Target, a DUF3293 domain-containing protein from a Betaproteobacteria bacterium: MPLPPGLREAYEKADYVVFAYNADAPQIVFHVGEPNAALDELLDAQDVSTAAFVSPGNRHGRREGARANAESFLRMNSLLASTRYRRYAAEGRDPKGEWPAEAAVLVCGIPREEAEGLGRALEQNAIVFLERGRAPELVVLV

Starting nanobody (VHH), numbered sequentially along the chain: QVQLVESGGGLVQVGGSLRLSCVVSGSINRDNVTGWYRQAPGKRREMVADIFSDGYTNYAGSVKGRFTISRDNAKKTSYLQMNNVKPEDTGVYYCRLFDRGSYWGQGTQVTVSS

Predicted starting complex, target first:
Amino acid sequence: MPLPPGLREAYEKADYVVFAYNADAPQIVFHVGEPNAALDELLDAQDVSTAAFVSPGNRHGRREGARANAESFLRMNSLLASTRYRRYAAEGRDPKGEWPAEAAVLVCGIPREEAEGLGRALEQNAIVFLERGRAPELVVLV
Amino acid sequence: QVQLVESGGGLVQVGGSLRLSCVVSGSINRDNVTGWYRQAPGKRREMVADIFSDGYTNYAGSVKGRFTISRDNAKKTSYLQMNNVKPEDTGVYYCRLFDRGSYWGQGTQVTVSS
């Protein structure tokens, strides 16, 4: 994989947070490679089997200016506005505190190929793809 | 310099209605998500509703059909219309803005009485 050294490890160690709505779980925190029952429950409640976590800013591995990141976020929402996929506000967090939290969206029901296309259109190195009953997968796009 | 100020909280009778408002001041990204969370004493803060800048909404199951979130992008304001309130709706309601991280208001108390 052509990811810079350390970047793959950072993506795999990140806290992935979805701002959940049910009364018993104000948020879902998940990790690459670790199955998560709350994610499975969210997917079941939406009657879907897949989702993608997409963060359009700081096209990973490079800090970008506020304008560039805002434009990437607007582009993502514009691409999603014509779809019926349910969306949840989300963020990626560095458990070490070395990087600020990055805004993201969890897109429910999106098929894998379409999620990869979304990530590539947003010039992302990777996305995190979710399937019901499976551990979250880091999908490298470069 | 981003600040969120909630208003509209107070005492409301079971089955009644209340409207909360959140005004955002300062410089923010145009494309953002704003929402309402609540916390009852001794419980975790939970999402009530949120709304994307393009009008897409999510609701907690416990409030769906009773509460309506809306926003006015020109006024940088979001609204939570609470109808048919129940005792379990009692708590501190917080406005949240999510654009490059998150910001919280200081909260407004809603108390549902019989």
């Amino acid at each position: 994989m052509p990811l810079p050294p350390g970047l793959r490890e950072a993506y795999e160690k990140a806290d992935y947070v979805v701002f959940a709505y049910n009364a018993d779980a104000p948020q879902i925190v998940f990790h690459v490679g670790e199955p998560n029952a709350a994610l499975d429950e969210l997917l079941d409640a939406q009657d879907v089997s897949t989702a993608a976590f997409v963060s359009p800013g700081n096209r990973h591995g490079r800090r970008e200016g506020a304008r560039a990141n805002a434009e990437s976020f607007l582009r993502m929402n514009s691409l999603l506005a014509s779809t019926r996929y349910r969306r949840y506000a989300a963020e990626g967090r560095d458990p070490k505190g070395e990087w600020p939290a990055e805004a993201a969206v969890l897109v429910c029901g999106i098929p894998r190929e379409e999620a990869e296309g979304l990530g590539r259109a947003l010039e992302q190195n990777a996305i995190v793809f979710l399937e019901r009953g499976r551990a979250p997968e880091l999908v490298v796009l470069v | 310099q981003v600040q969120l100020v909630e208003s509209g909280g107070g005492l409301v009778q079971v089955g009644g209605s209340l409207r909360l408002s959140c005004v955002v001041s300062g410089s923010i990204n145009r494309d953002n998500v704003t929402g309402w969370y609540r916390q009852a004493p001794g419980k975790r803060r939970e999402m009530v509703a949120d709304i994307f800048s393009d009008g897409y909404t999510n609701y907690a199951g416990s409030v769906k059909g009773r509460f309506t979130i809306s926003r006015d992008n020109a006024k940088k304001t979001s609204y939570l219309q609470m109808n048919n309130v129940k005792p379990e709706d009692t708590g501190v309601y917080y406005c949240r803005l999510f654009d490059r991280g998150s910001y919280w208001g200081q909260g407004t108390q809603v108390t549902v009485s019989s």

All structures and the effects of each sequence change were computed predictions, not measurements.

The Asn29Phe variant was predicted to bind more strongly than the starting design. In CDR1, Asn29 had rested on target Ala70, whereas Phe29 found no steady partner. Elsewhere, binder Ser53 gained a hydrogen bond to target Asn77, binder Asp31 let go of target Phe73 and Asn77, and binder Phe98 left target Glu91. The benefit may therefore have been indirect. This variant became the reference, the best design so far and the basis for further replacements.

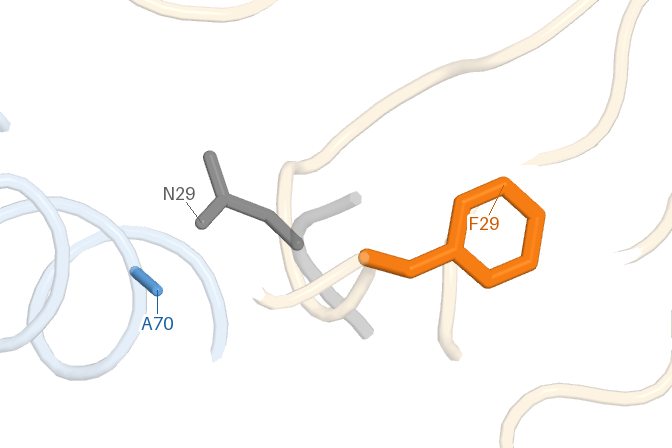
Asn29Phe near target Ala70, with the old side chain gray, the new one orange and target residues blue. Here and below, any dashes link polar atoms that lie close in one sampled model; the description keeps to bonds found in a majority of the models.

When introduced into the reference, Tyr56Trp impaired predicted binding. Tyr56 in CDR2 had packed against target Arg87 and hydrogen-bonded to its backbone. Tryptophan kept both interactions, and its larger ring also reached target Tyr85 and Arg86, so the contacts did not explain the loss. Tyr56 was retained.

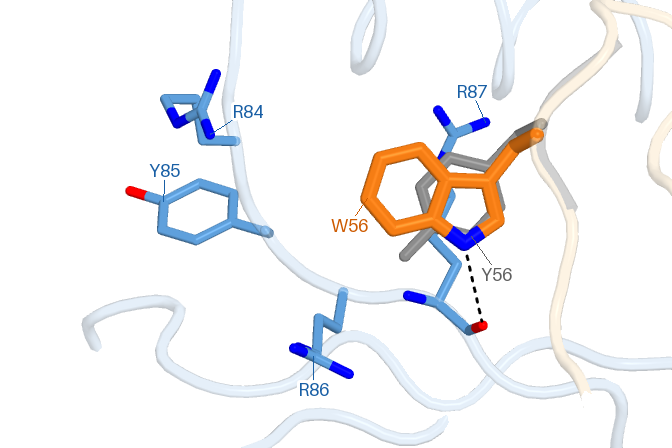
Tyr56Trp beside target Arg84, Tyr85, Arg86 and Arg87.

Against the reference, the variant with Phe52Leu, Asp54Tyr and Gly101Arg lost heavily on predicted affinity. In CDR2, Phe52 had lain against target Arg87, Tyr88 and Val105, while Asp54 had touched target Asn77 and formed a salt bridge with Arg87. Gly101 in CDR3 had only grazed target Glu91 and Ala101. The variant could not be placed reliably on the target and was dropped. Losing the aromatic ring and the negative charge around target Arg87 was a plausible cause, though the replacements could not be judged separately.

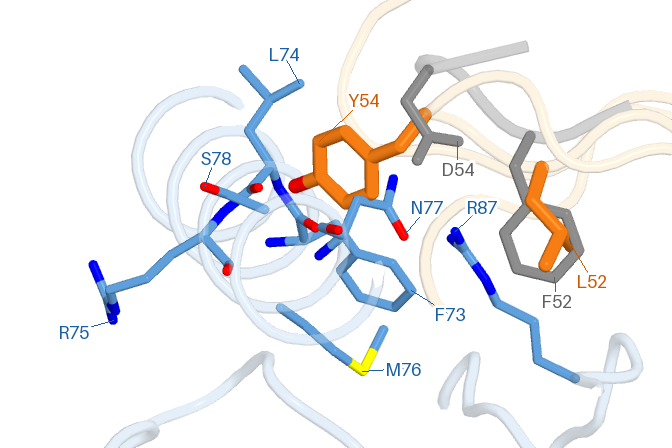
Asp54Tyr and Phe52Leu laid onto the reference pose, near target Phe73, Asn77 and Arg87.

Ser102His left predicted affinity about where it was. Ser102 in CDR3 had just brushed target Glu91. Histidine hydrogen-bonded to that glutamate and packed against both it and target Phe19, while binder Tyr56 picked up target Arg86. The added contacts brought no clear advantage, and the reference kept serine.

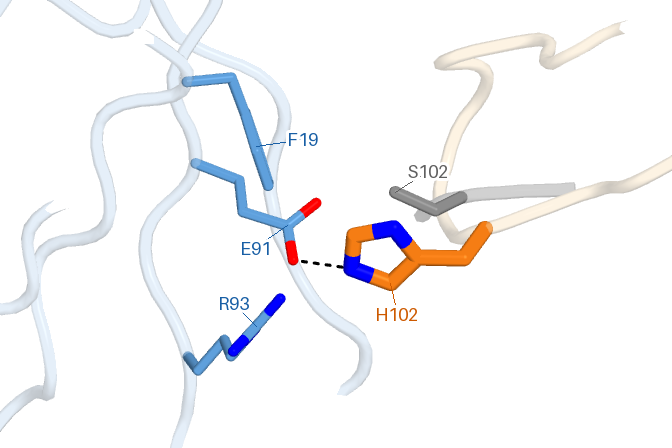
Ser102His with target Phe19, Glu91 and Arg93.

Edited by Asp54Asn, the binder was expected to bind far less strongly. Asp54 had sat against target Asn77 and paired with the positive charge of target Arg87, whereas the variant had no dependable binding pose. Asparagine is nearly the same size as aspartate but neutral, which pointed to the salt bridge as an important part of the interface. Asp54 stayed.

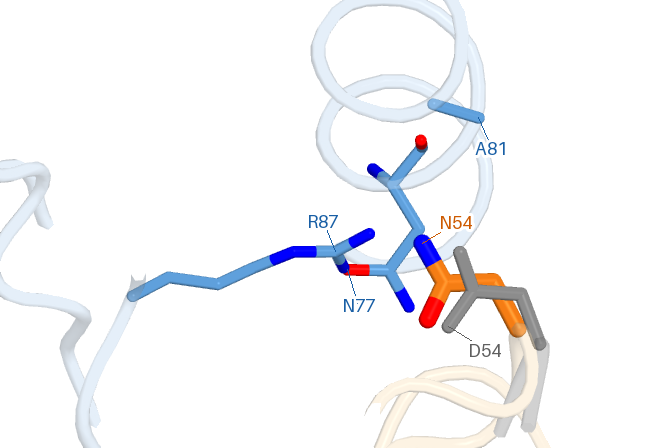
Asp54Asn laid onto the reference pose, with target Asn77, Ala81 and Arg87.

The variant combining Phe52Arg, Tyr56Phe and Tyr59Asp was predicted to bind much less strongly. Among these CDR2 residues, Phe52 and Tyr56 had both leaned on target Arg87, and Tyr59 had scarcely reached target Tyr21. No convincing complex emerged, and the variant was set aside. Arginine at binder position 52 would put a positive charge beside target Arg87, a possible source of repulsion, but the other replacements may have contributed.

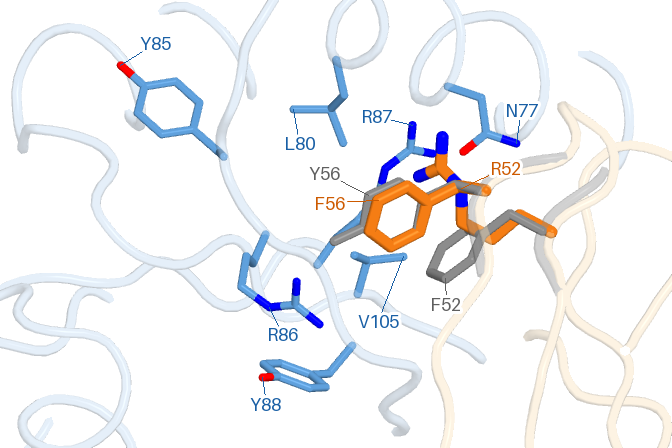
Phe52Arg and Tyr56Phe laid onto the reference pose, near target Arg86, Arg87, Tyr88 and Val105.

When introduced into the reference, Asn32Tyr had essentially no effect on predicted binding. Asn32 in CDR1 had made no lasting contact. Tyrosine reached target Ala70, Phe73 and Ala103 and hydrogen-bonded to the Ala70 backbone. There was apparently room for a ring beside this target helix, but filling it gave no clear gain, and the replacement was not kept.

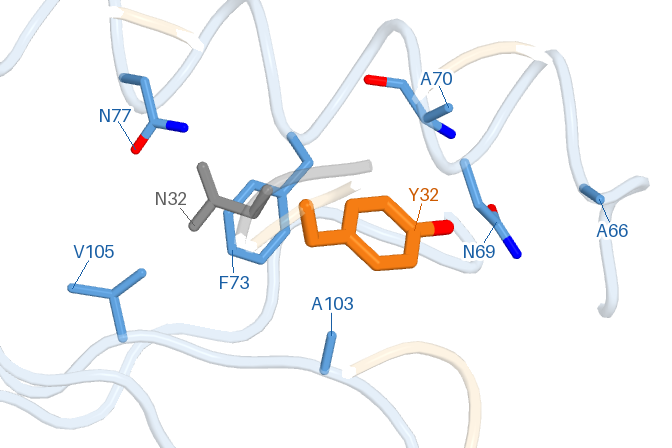
Asn32Tyr among target Ala70, Phe73 and Ala103.

Against the reference, the variant with Arg30Ser, Asp31Met and Asn32Pro won on predicted affinity by a wide margin. The old CDR1 residues had at most skimmed target Ala70 and Leu74. Now Ser30 rested on target Leu74, and Pro32 packed against target Phe73 while its backbone hydrogen-bonded to target Asn77. Met31 had no steady contact. Binder Phe29 also settled onto target Ala66 and Arg67, and binder Val33 onto target Phe73.

Proline restricts the backbone and serine takes little room, so together they may have shaped the loop to lie along the target helix, although no single replacement could be credited. All three were carried into the new reference.

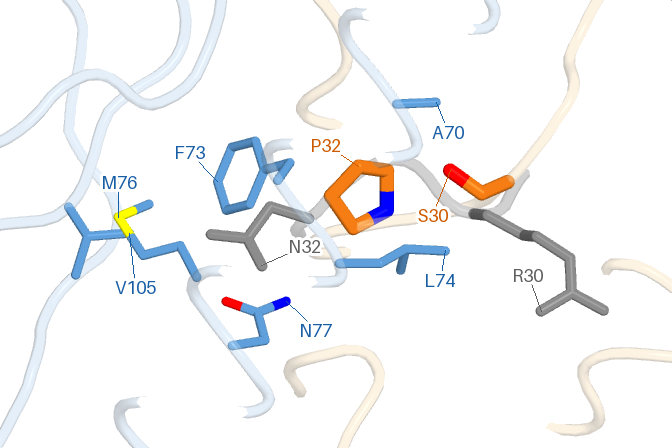
Asn32Pro and Arg30Ser along target Ala70, Phe73, Leu74 and Asn77.

Asp54Ile sharply weakened predicted affinity. Asp54 had been tucked against target Asn77 and Ala81 while forming its salt bridge with target Arg87. With isoleucine, the binder's position on the target became uncertain. A hydrophobic side chain apparently could not make up for the missing charge, consistent with the asparagine result. The reference was unchanged.

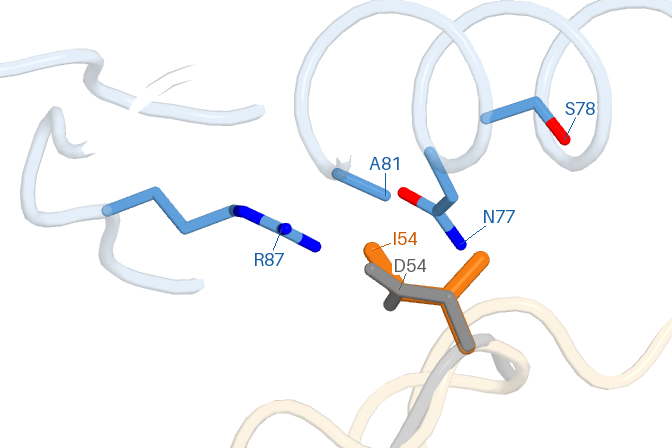
Asp54Ile laid onto the reference pose, with target Asn77, Ser78, Ala81 and Arg87.

With Val33Leu, Asp54Gln and Phe98Ile, the binder was expected to hold the target far less strongly. Val33 had touched target Phe73, Asp54 had paired with target Arg87, and Phe98 in CDR3 had covered target Phe19 and Ala89. The variant lacked a reliable pose and was discarded. Neutralizing binder position 54 might have been enough to cause this, so little could be concluded about the two hydrophobic replacements.

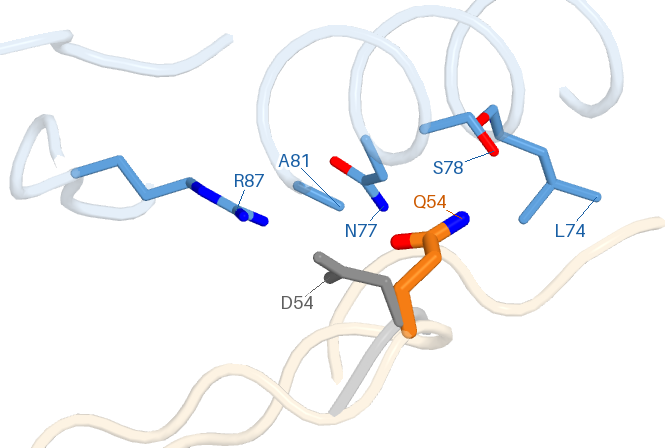
Asp54Gln laid onto the reference pose, near target Asn77, Ala81 and Arg87.

The Pro32Leu variant was modelled as binding less strongly. Leucine kept proline's contact with target Phe73 and added Ala70, but the backbone hydrogen bond to target Asn77 disappeared. Binder Phe29, Ser30 and Asp54 lost target Ala66, Leu74 and Ala81, respectively, while binder Val33 gained target Ala89 and binder Phe52 gained target Phe73 and Ala89. This redistribution suggested that proline helped hold CDR1 along the helix, and Pro32 was retained.

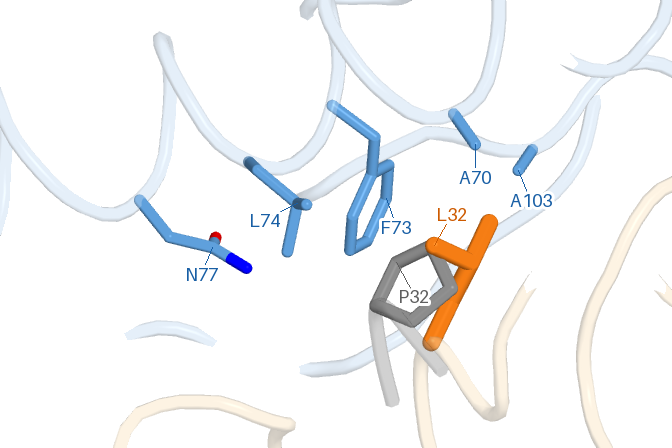
Pro32Leu with target Ala70, Phe73, Leu74 and Asn77.

When introduced into the reference, Phe52His severely impaired predicted binding. Phenylalanine had spanned target Asn77, Arg87, Tyr88 and Val105, where helix and strands meet, but histidine touched only Arg87. In CDR3, Arg100 gained contact with target Ala66 and lost its backbone hydrogen bond to target Ala103. The smaller, more polar ring probably filled the site less well, and it was not adopted.

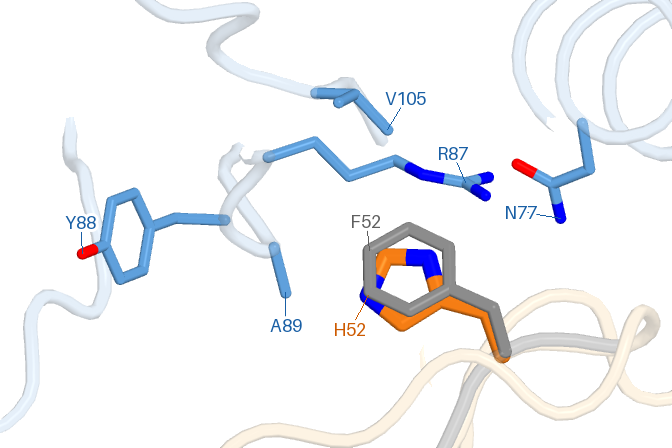
Phe52His among target Asn77, Arg87, Tyr88, Ala89 and Val105.

Against the reference, the variant with Phe29Tyr, Phe52Asp and Ser102Gln fell far behind on predicted affinity. Phe29 had lain on target Ala66 and Arg67, Phe52 had occupied the site by target Tyr88 and Val105, and Ser102 had by now formed a hydrogen bond to target Glu91. No trustworthy pose was found, and the reference stood. A small, charged residue in place of Phe52 was a likely contributor, given the histidine result, but was not tested alone.

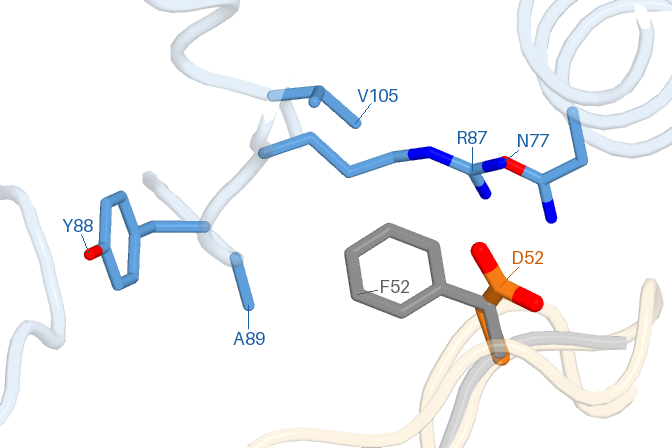
Phe52Asp laid onto the reference pose, with target Asn77, Arg87, Tyr88 and Val105.

Together, Ser53Arg, Asp54Glu and Phe98Tyr greatly weakened computed affinity. Ser53 had hydrogen-bonded to target Asn77, Asp54 had bridged to target Arg87, and Phe98 had rested on target Phe19 and Ala89. The variant had no well-defined position and was not kept. Glutamate preserved the negative charge, so the cause may have been its extra length, the bulky arginine next to it, the new hydroxyl at binder position 98, or a combination.

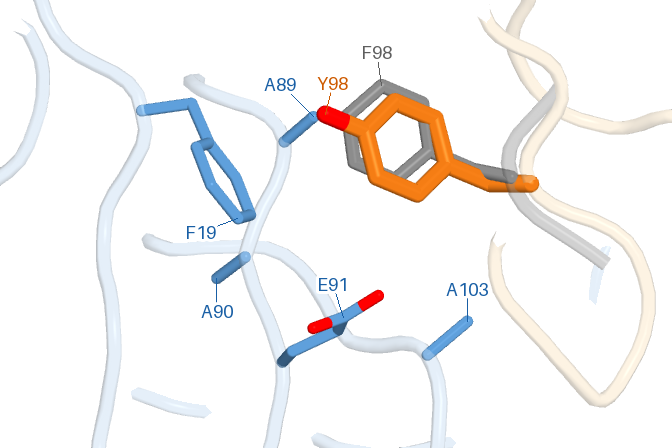
Phe98Tyr laid onto the reference pose, near target Phe19, Ala89, Glu91 and Ala103.

Edited by Arg100Ser, the binder was expected to bind more strongly. Arg100 in CDR3 had engaged target Ala103 through a hydrogen bond between the two backbones, which does not require a long side chain. Serine preserved that bond and added packing against target Asn69. A small, neutral residue may have let the loop sit more comfortably beside the helix. This variant became the reference.

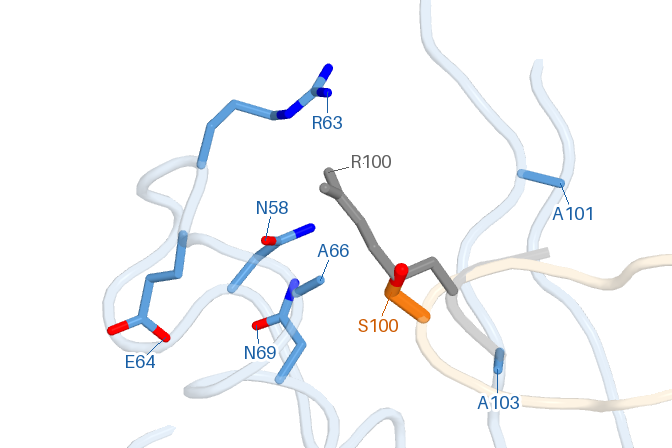
Arg100Ser near target Ala66, Asn69, Ala101 and Ala103.

The Arg96Asn variant was predicted to bind far less strongly. Arg96 in CDR3 had packed against target Phe19 and formed a salt bridge with target Glu91, despite lying near the like charge of target Arg93. With asparagine, the complex could not be modelled with confidence. The short, neutral side chain presumably supplied neither the reach nor the charge, and Arg96 stayed.

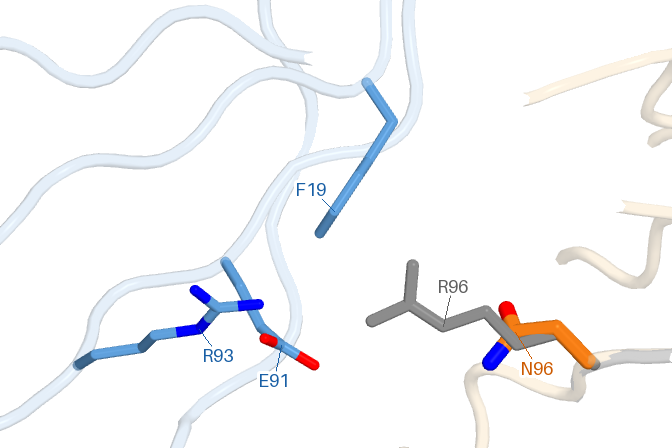
Arg96Asn laid onto the reference pose, with target Phe19, Glu91 and Arg93.

When introduced into the reference, Arg96Gln greatly impaired predicted binding. Glutamine made no steady contact, giving up target Phe19 and Glu91. Binder Met47 gained target Tyr21 and binder Phe98 gained target Ala103, but binder Ser100 lost its backbone bond to that alanine. Both neutral replacements suggested that arginine's packing and salt bridge outweighed any repulsion from target Arg93. The reference was retained.

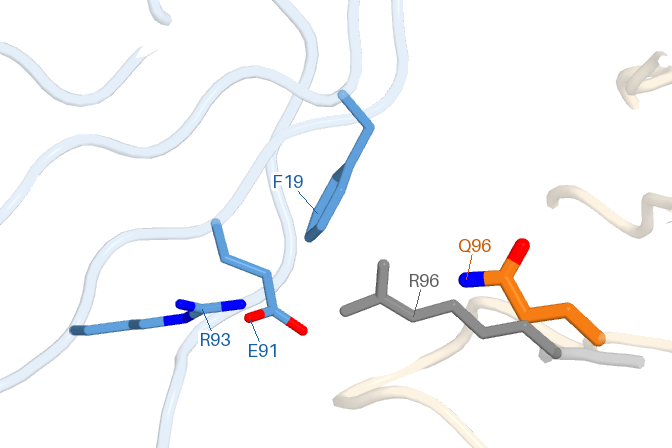
Arg96Gln beside target Phe19, Glu91 and Arg93.

The best design carried Asn29Phe, Arg30Ser, Asp31Met, Asn32Pro and Arg100Ser. It had a confidently modelled interface and was predicted to bind far more strongly than the starting nanobody.

Final sequence: QVQLVESGGGLVQVGGSLRLSCVVSGSIFSMPVTGWYRQAPGKRREMVADIFSDGYTNYAGSVKGRFTISRDNAKKTSYLQMNNVKPEDTGVYYCRLFDSGSYWGQGTQVTVSS

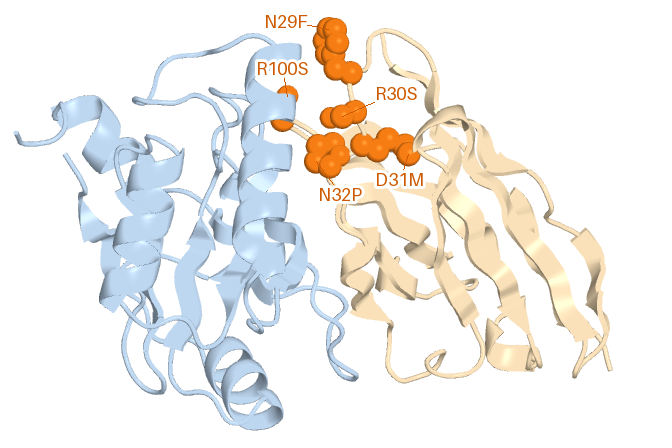
The final complex, with the target pale blue, the binder pale orange and side chains that differ from the start as orange spheres.

The predictions favored a binder that gripped the target's Arg87 strand with CDR2. On the binder, this meant a nonpolar aromatic ring at Phe52 and a short acidic side chain at Asp54. Binder Tyr56 and Asn58 supported them with hydrogen bonds to the target Arg87 backbone, and binder Ser53 with one to target Asn77. Along the target helix from Ala66 to Asn77, the preferred CDR1 combined aromatic Phe29, small Ser30 and rigid Pro32, with Val33 beside them. In CDR3, the predictions favored long, positive Arg96 facing target Phe19 and Glu91, and small Ser100 pairing backbones with target Ala103. Binder Phe98 added hydrophobic packing, though it was never varied alone.

The changes to avoid, on these predictions, were removing the charge at binder position 54 or 96, putting a polar residue in place of Phe52, enlarging Tyr56 to tryptophan and trading Pro32 for leucine. Larger side chains that simply touched more of the target were not enough to improve predicted binding.